# Fitting a minibinder to the strand edge of SecB

The surface in question belongs to SecB, a protein-export chaperone, here from a Porticoccaceae bacterium. It consists of an exposed beta strand and, beside it, a helix bearing several hydrophobic side chains. A 64-residue minibinder covers both. All structures and effects on binding described here come from computation, with no experiment behind them.

Target sequence: MADTEGNDQNPAVDQTPEEPSFSPQRLYLKDLSFETPKGTALFLRQWEPKIQQDLSTTSSKLGNDLFEVALRITITVKQEEDVLYLIEAEQGGIFKITGLSDQQLSQVLNTTCPNILFPYAREIIDSTVTKASFPPIMLPPVNFDSLFIAAVNKAKSDESAMAVQEENPVAH

Starting binder: MTLEEIREKLIEELKENDEPKAYKTEDEYIYAFGIEENGNPIYVFIYIDPDDGRPDLFIRIELN

Co-folded model of the target and the binder:
Amino acid sequence: MADTEGNDQNPAVDQTPEEPSFSPQRLYLKDLSFETPKGTALFLRQWEPKIQQDLSTTSSKLGNDLFEVALRITITVKQEEDVLYLIEAEQGGIFKITGLSDQQLSQVLNTTCPNILFPYAREIIDSTVTKASFPPIMLPPVNFDSLFIAAVNKAKSDESAMAVQEENPVAH
Amino acid sequence: MTLEEIREKLIEELKENDEPKAYKTEDEYIYAFGIEENGNPIYVFIYIDPDDGRPDLFIRIELN
């Protein structure tokens, strides 16, 4: 890893090697929405839904070794062709992260951080759904570590596949 | 196409053929694959912004 080569050429910055460090600074709800498109008539139906769970992580550097990570969870509950309800929660956190390589940082932002954020988002989703008189979803735990590792390993092994689709090139 | 429309397209393609998919927009490279956990399909998307280099994840789990 060649991450240290630049430090020799930047004398204005502290050149002392830093120990890796990870410190959550602030956790907060960024957004919550809940919709029941069918209205109250849905309560007269037998409850046999399919549940779609979407999770999205994003991160941004705030400066001074601070990063915001946001975990957005969207639950779409469908029965037949109808959306019975849709709930979306975005849980954010500010994390101070130092002393990591770019690869280590990417892993922390996509595993450790969302692991911390997930239970907060899960609680808000379950409590909101229950307040709306729906059965609790009881979202299962998500193993962000294994999903990220699998994604990185598959991406590396498949880079030579060469089969890349471009965004709608014929329609342009 | 919006990012959401691209995801739906790639999920349909993964349901037909489970080979990993790649898609390139003007802004980012998208890599997608499917796995299964406890009988639930899971679709994993990695978005890589070439200017930024940090990947973002999107994960869809179909619970039954």
């Amino acid at each position: 890893m060649a991450d240290t080569e630049g430090n020799d050429q930047n004398p204005a910055v502290d050149q002392t090697p830093e120990e890796p460090s990870f410190s959550p600074q602030r956790l907060y709800l960024k957004d919550l929405s809940f919709e029941t498109p069918k209205g109250t008539a849905l309560f007269l139906r037998q409850w046999e839904p399919k549940i779609q769970q979407d999770l999205s992580t994003t991160s941004s550097k705030l400066g001074n070794d601070l990063f915001e990570v946001a975990l957005r969870i969207t639950i779409t509950v469908k029965q037949e062709e109808d959306v019975l309800y849709l709930i979306e929660a975005e849980q954010g956190g500010i994390f101070k992260i130092t002393g990591l390589s770019d690869q280590q940082l990417s892993q922390v932002l996509n595993t450790t951080c969302p692991n911390i954020l997930f239970p907060y988002a899960r609680e808000i989703i379950d409590s909101t759904v229950t307040k709306a008189s729906f059965p609790p979803i009881m979202l299962p735990p998500v193993n962000f570590d294994s999903l990220f590792i699998a994604a990185v390993n598959k991406a590396k092994s498949d880079e030579s596949a060469m089969a890349v689709q471009e965004e709608n090139p014929v329609a342009h | 196409m919006t990012l959401e429309e691209i995801r739906e397209k790639l999920i349909e393609e993964l349901k037909e053929n489970d080979e990993p998919k790649a898609y390139k927009t003007e802004d980012e490279y998208i890599y997608a694959f499917g796995i299964e956990e406890n009988g639930n399909p899971i679709y994993v998307f990695i978005y890589i912004d070439p200017d930024d280099g940090r990947p973002d994840l999107f994960i869809r789990i179909e619970l039954n």

In the starting model, the binder's fourth strand pairs with the target strand: binder L57, I59, I61 and L63 make backbone hydrogen bonds with target T57, L55, Q53 and I51, respectively. Binder Y31, F33 and I46 rest on the target helix around A151. Each trial places substitutions in the binder and compares the result with the incumbent, the best design so far.

## The paired strand and the binder's periphery

Do I59->V and I61->Y hurt binding? Yes, the prediction is weaker binding. Both positions keep their backbone hydrogen bonds, and the tyrosine adds contact with target L55. But where I59 touches target L55, F144 and L147, the shorter valine reaches only L147, and binder L63 also slips off target P140. Poorer hydrophobic packing is a plausible cause, though either substitution could be responsible.

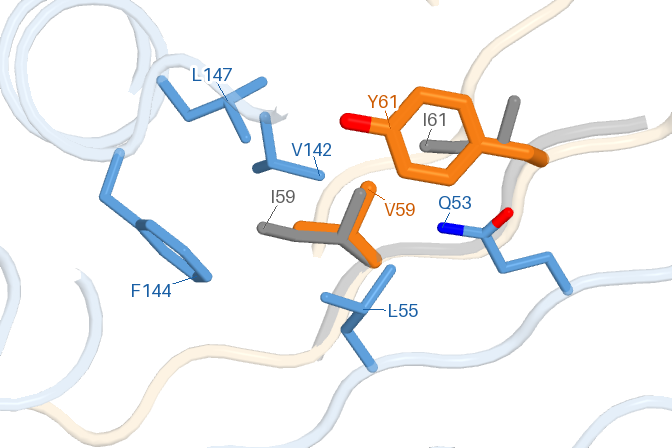
I59->V and I61->Y near target Q53, L55, F144 and L147, with old side chains in gray, new ones in orange and target residues in blue. Throughout, dashed lines are the polar contacts of just the one model drawn; a bond that most other predictions lack is treated as absent in the text.

Do Y23->W and R60->N strengthen or weaken the complex? They weaken it sharply in the model, which no longer places the binder with confidence. Binder Y23 only grazes target V164 and Q165, whereas R60 lies against target Q52 and forms a salt bridge with target D54. Asparagine is shorter and uncharged, making position 60 the likelier suspect.

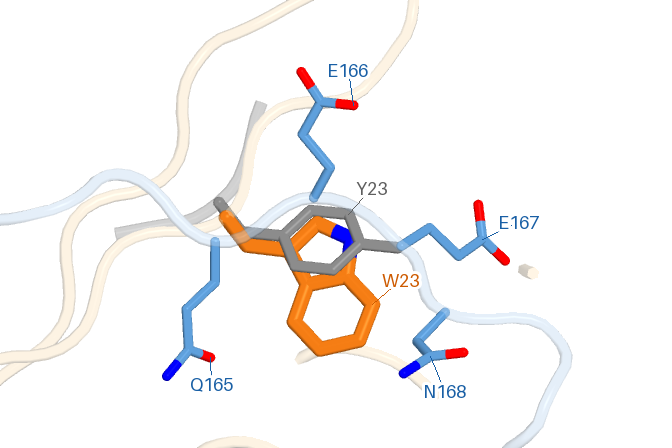
Y23->W beside target Q165, E166, E167 and N168.

After R60->F alone, does the binder bind more or less avidly? Much less avidly, the prediction says, again without a reliable pose. This time the loss belongs to position 60. Phenylalanine offers neither a charge nor a hydrogen bond donor, which suggests that target D54 needs a suitable polar partner here.

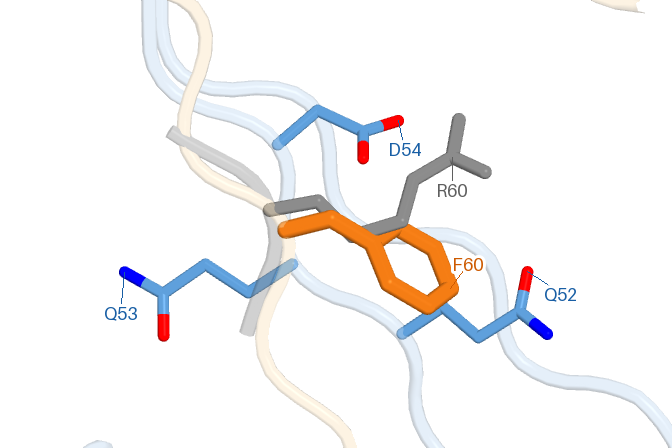
R60->F opposite target Q52, Q53 and D54.

Do T25->D and R60->E loosen the binder's hold? Yes, the predicted hold is far weaker and the pose uncertain. Binder T25 sits in a loop with no consistent target contact. In the original arrangement, glutamate at 60 would face target D54, probably turning attraction into repulsion, although the loop substitution may contribute.

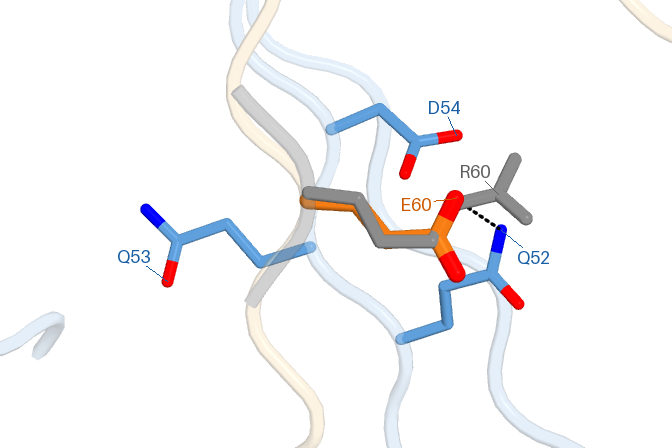
R60->E opposite target Q52, Q53 and D54.

Do E13->Y and E26->I hurt binding? Yes, computed binding falls steeply, and no dependable pose emerges. Binder E13, in the first helix, just brushes target Q165, and E26 is a loop residue without a steady partner. These contacts do not explain the loss. The starting design remains the incumbent.

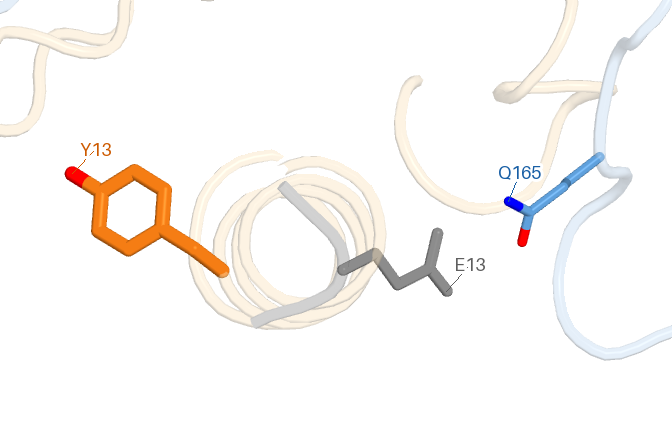
E13->Y near target Q165, with the variant laid onto the earlier design's pose.

## The strand's tip and the adjoining sheet

Does L63->A strengthen or weaken the complex? It does neither, according to the model. Alanine gives up the leucine's packing against target I51 and P140, and binder D56 loses touch with target T58, but the backbone hydrogen bond to I51 survives. At this end of the strand, the side chain seems to matter little.

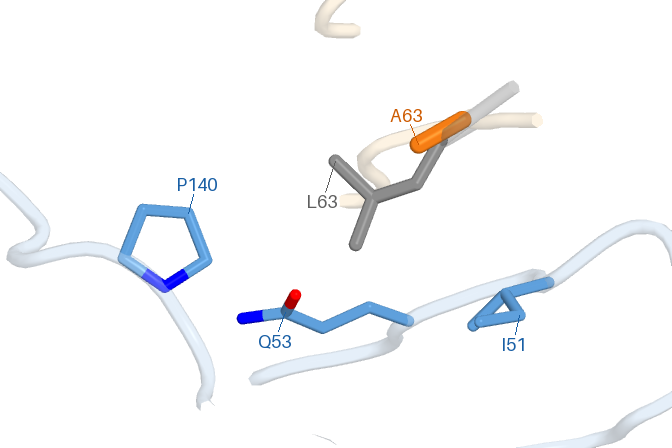
L63->A beside target I51, Q53 and P140.

After I61->T, does the binder bind more or less avidly? More avidly, by prediction, and this variant becomes the incumbent. Threonine keeps the backbone hydrogen bond to target Q53 but drops the isoleucine's packing against it. A smaller, polar residue that still favors a strand is chemically reasonable beside glutamine, yet no new contact accounts for the gain.

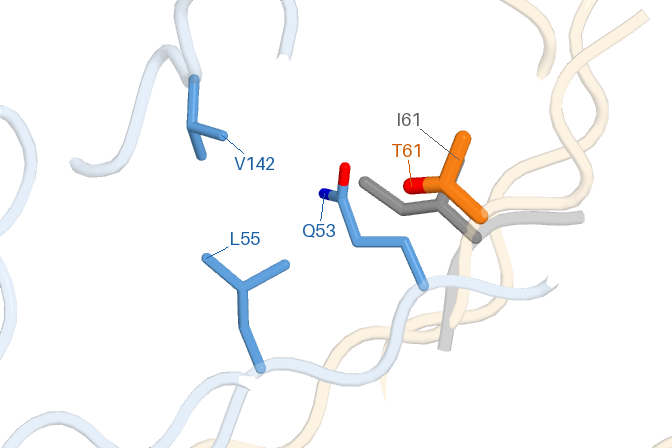
I61->T among target Q53, L55 and V142.

Do Y31->F and L63->I loosen the hold? No, the modelled hold is about the same, so the incumbent stays. Binder Y31 lies on target A155, D158 and E159, while phenylalanine lies on K154, A155 and D158. The ring appears able to serve without its hydroxyl. Isoleucine at 63 preserves both the packing and the backbone bond with target I51.

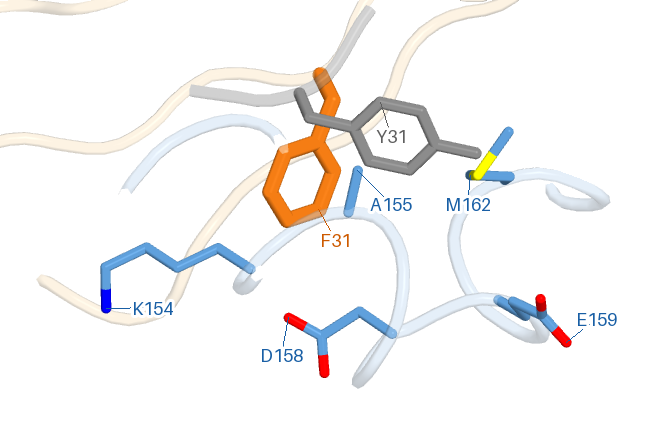
Y31->F against target K154, A155, D158 and E159.

Do R60->Y and L63->F hurt binding? Yes, and the predicted loss is large. Tyrosine hydrogen bonds to target Q52 and leans on D54, but the salt bridge is gone. F63 adds contacts with target Q53 and I137, while binder L57 loses target F148. Given the earlier phenylalanine result at 60, leaving D54 without a polar partner is the more probable cause.

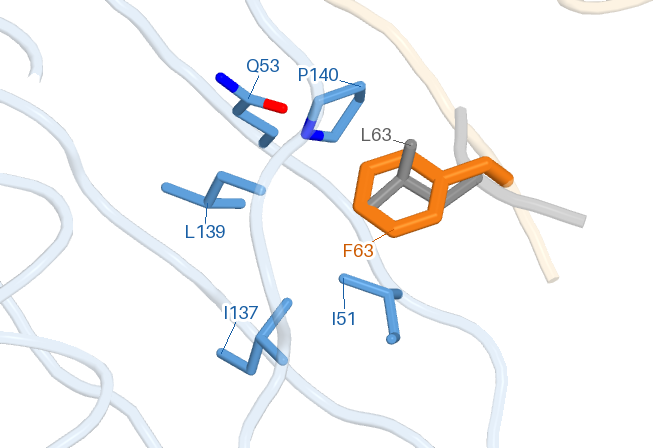
L63->F near target I51, Q53, I137 and P140.

## The face against the helix and nearby positions

Do I35->T and I46->L strengthen or weaken the complex? They strengthen the predicted complex, and both pass into the new incumbent. Binder position 35 only skims target L147, before and after. At 46, on the third strand, leucine keeps the isoleucine's contacts with target A151 and V152 and adds F148. Branching farther from the backbone may fit this hydrophobic patch better, though the pair shares the credit.

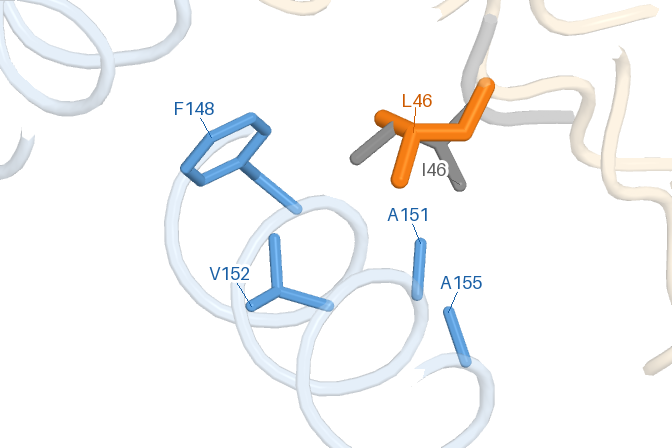
I46->L against target F148, A151, V152 and A155.

After A22->S and R54->K, does the binder bind more or less avidly? More avidly, the model indicates, so both are carried forward. Neither alanine nor serine at binder position 22 has a steady partner in this comparison. Binder R54 grazes target S59, S106 and L109, and lysine keeps the positive charge while grazing only S59. Such faint contacts leave the improvement unexplained.

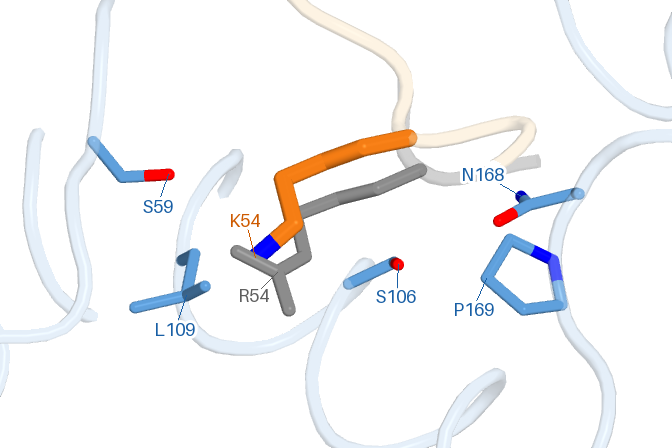
R54->K near target S59, S106 and L109.

## The middle of the strand and an outlying loop

Do E26->P and T61->I loosen the hold? No, the computed hold is essentially unaffected, and neither is kept. Binder position 26 still has no steady contact. Isoleucine regains its packing on target Q53, binder I59 picks up target L55, and binder E4 is no longer close to the like-charged target D54. Threonine's earlier advantage may therefore depend on the rest of the sequence.

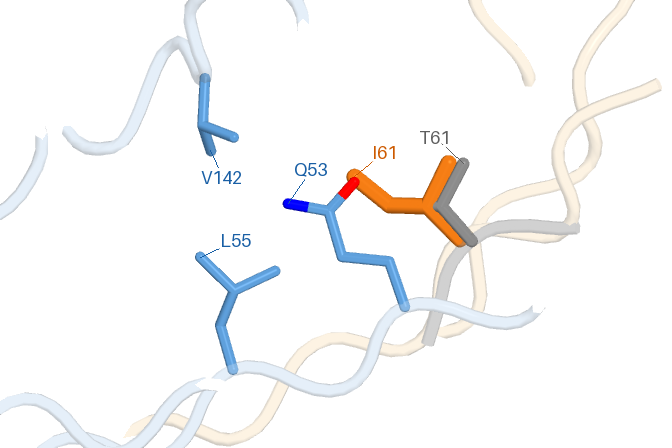
T61->I among target Q53, L55 and V142.

Do F58->Y and R60->H hurt binding? No, predicted binding is essentially unchanged, and the incumbent stands. Tyrosine retains the phenylalanine's packing on target D54 and S56 and adds a hydrogen bond to D54. Histidine stays against target Q52 and also hydrogen bonds to D54, while binder E4 moves away from that aspartate. Hydrogen bonds can apparently stand in for the salt bridge, at least in this combination.

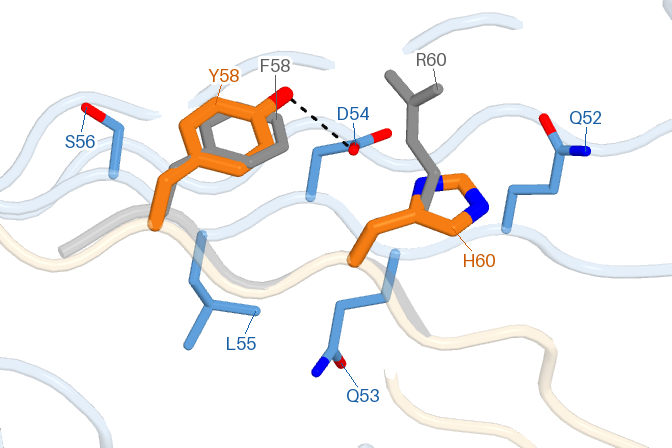
F58->Y and R60->H facing target Q52, D54 and S56.

Does E26->P alone strengthen or weaken the complex? Neither, in the prediction. This binder loop position makes no regular target contact as glutamate or proline. Binder E4 again leaves target D54, with no evident benefit. The result also makes it unlikely that proline was masking a large effect of T61->I.

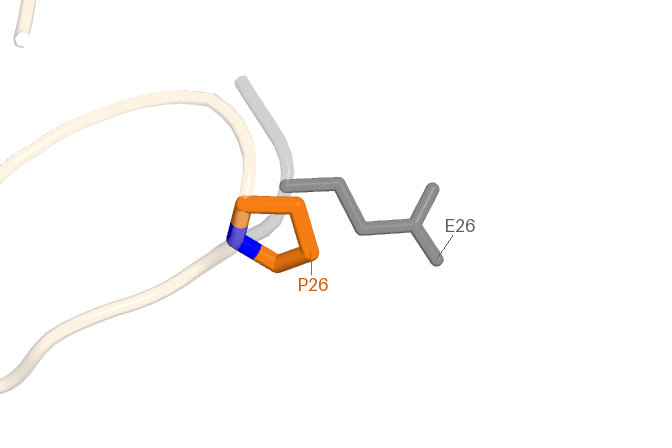
E26->P, with no target residue close enough to be drawn.

## Where strand and helix meet

After P55->F and L63->V, does the binder bind more or less avidly? Apparently neither, as modelled binding holds level. Binder F55 keeps the proline's backbone hydrogen bond to target N110 and its contact with F148, trading S106 for V152. V63 keeps target I51 but loses P140. Binder D56 gains contact with target T57 and T58, while binder L57 loses its bond to N110. These exchanges may simply cancel.

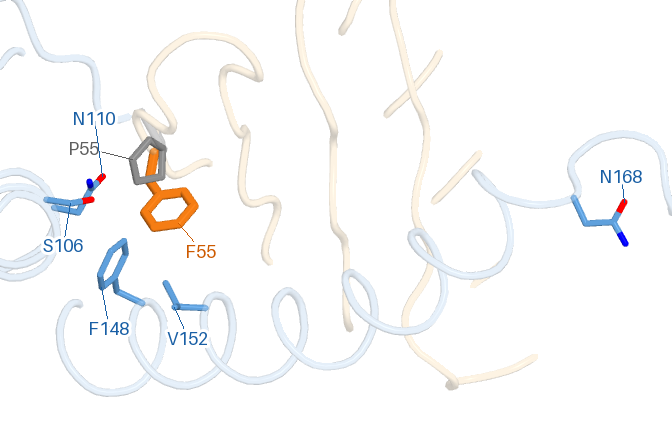
P55->F near target S106, N110, F148 and V152.

Do D52->V and L57->D loosen the hold? Yes, the predicted hold is weaker, and the binder adopts a different pose. Binder L57 pairs with target T57, bonds through its backbone to N110 and packs on F148. Aspartate does none of this and ends up near the like-charged target D102. Binder position 52 goes from brushing target N168 to resting on F67. A charge probably suits the site beside F148 poorly, though neither substitution is tested alone.

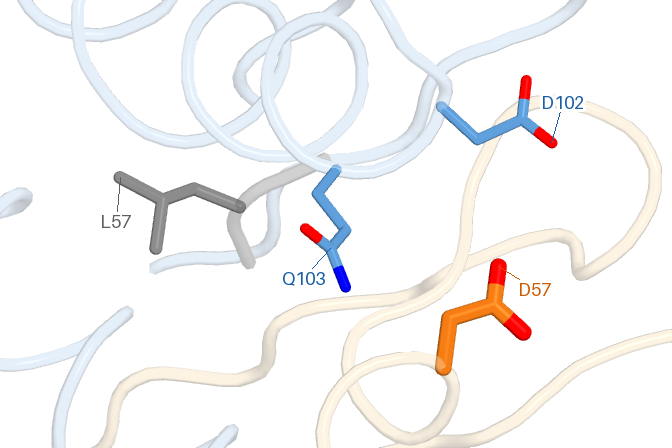
L57->D near target D102 and Q103, with the old binder laid onto the new pose.

Do T61->S and L63->F hurt binding? No, the computed result is about the same, and the incumbent stays. The backbone bonds to target Q53 and I51 both persist, and phenylalanine keeps I51 while exchanging target P140 for I137. Its acceptance here points further toward R60->Y as the trouble in the earlier pairing.

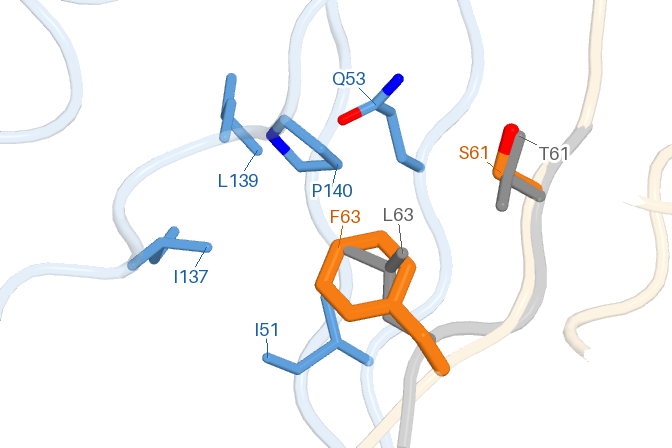
T61->S and L63->F beside target I51, Q53, I137 and P140.

Do L46->F and E62->I strengthen or weaken the complex? They weaken it, the model predicts. Phenylalanine keeps target F148 and A151 but swaps V152 for A155. Binder position 62 goes from grazing target I51 to packing on Q52. Meanwhile, binder P55 loses target S106 and its hydrogen bond to N110. The bulkier ring may nudge that corner away, though I62 could share the blame.

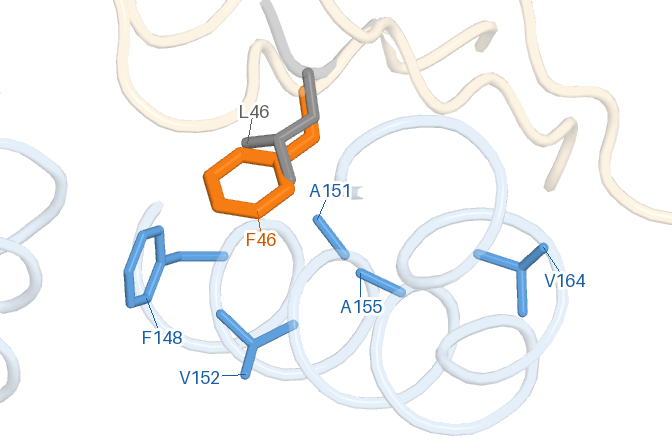
L46->F against target F148, A151, V152 and A155.

After L46->I and F58->I, does the binder bind more or less avidly? Far less avidly, by prediction. The pose shifts, and I46 touches only target A151, losing F148 and V152. I58 keeps target S56 but loses D54, against which binder R60 now packs. Binder P55 parts from target S106, N110 and F148. Since an earlier incumbent bound with isoleucine at 46, the loss may owe much to removing the ring at 58, or to the combination.

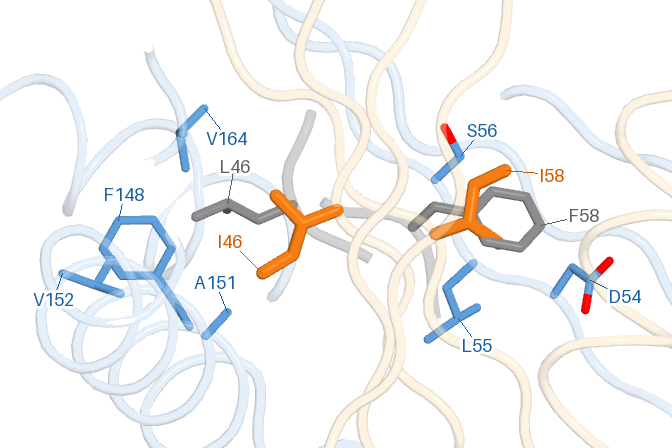
L46->I and F58->I near target D54, S56, F148, A151 and V152.

## What this surface asks of a binder

The best design carries A22->S, I35->T, I46->L, R54->K and I61->T. Its modelled interface is confident, and its predicted binding is far better than the start's.

Best design: MTLEEIREKLIEELKENDEPKSYKTEDEYIYAFGTEENGNPIYVFLYIDPDDGKPDLFIRTELN

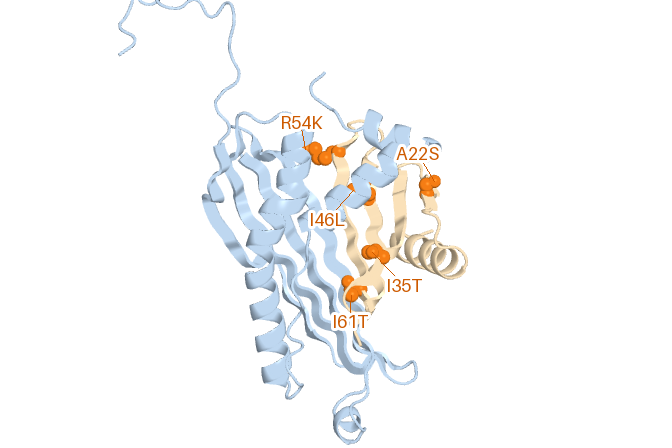
The whole final complex, with the target in pale blue, the binder in pale orange and side chains that differ from the start as orange spheres.

The predictions favor a binder strand paired along target I51 to T57, with hydrophobic side chains reaching the neighboring helix. Binder L57 meets target F148, I59 meets F144 and L147, and L46 covers F148, A151 and V152, although the evidence for each comes from paired substitutions. Aromatic rings at binder 31 and 33 lie farther along the helix, and the backbone at 55 bonds to target N110.

On the strand's other face, the models favor an aromatic residue at binder 58 and a polar partner for target D54 at 60: arginine, or histidine accompanied by Y58. Threonine is a good choice at 61, though its edge over isoleucine is inconsistent, and 63 accepts side chains from alanine to phenylalanine.

The predictions argue most directly against phenylalanine at 60. They also counsel caution over asparagine, glutamate or tyrosine there, an acid at 57, a shorter side chain at 59, replacing the leucine at 46 or the ring at 58, and putting bulky hydrophobic residues in place of both E13 and E26.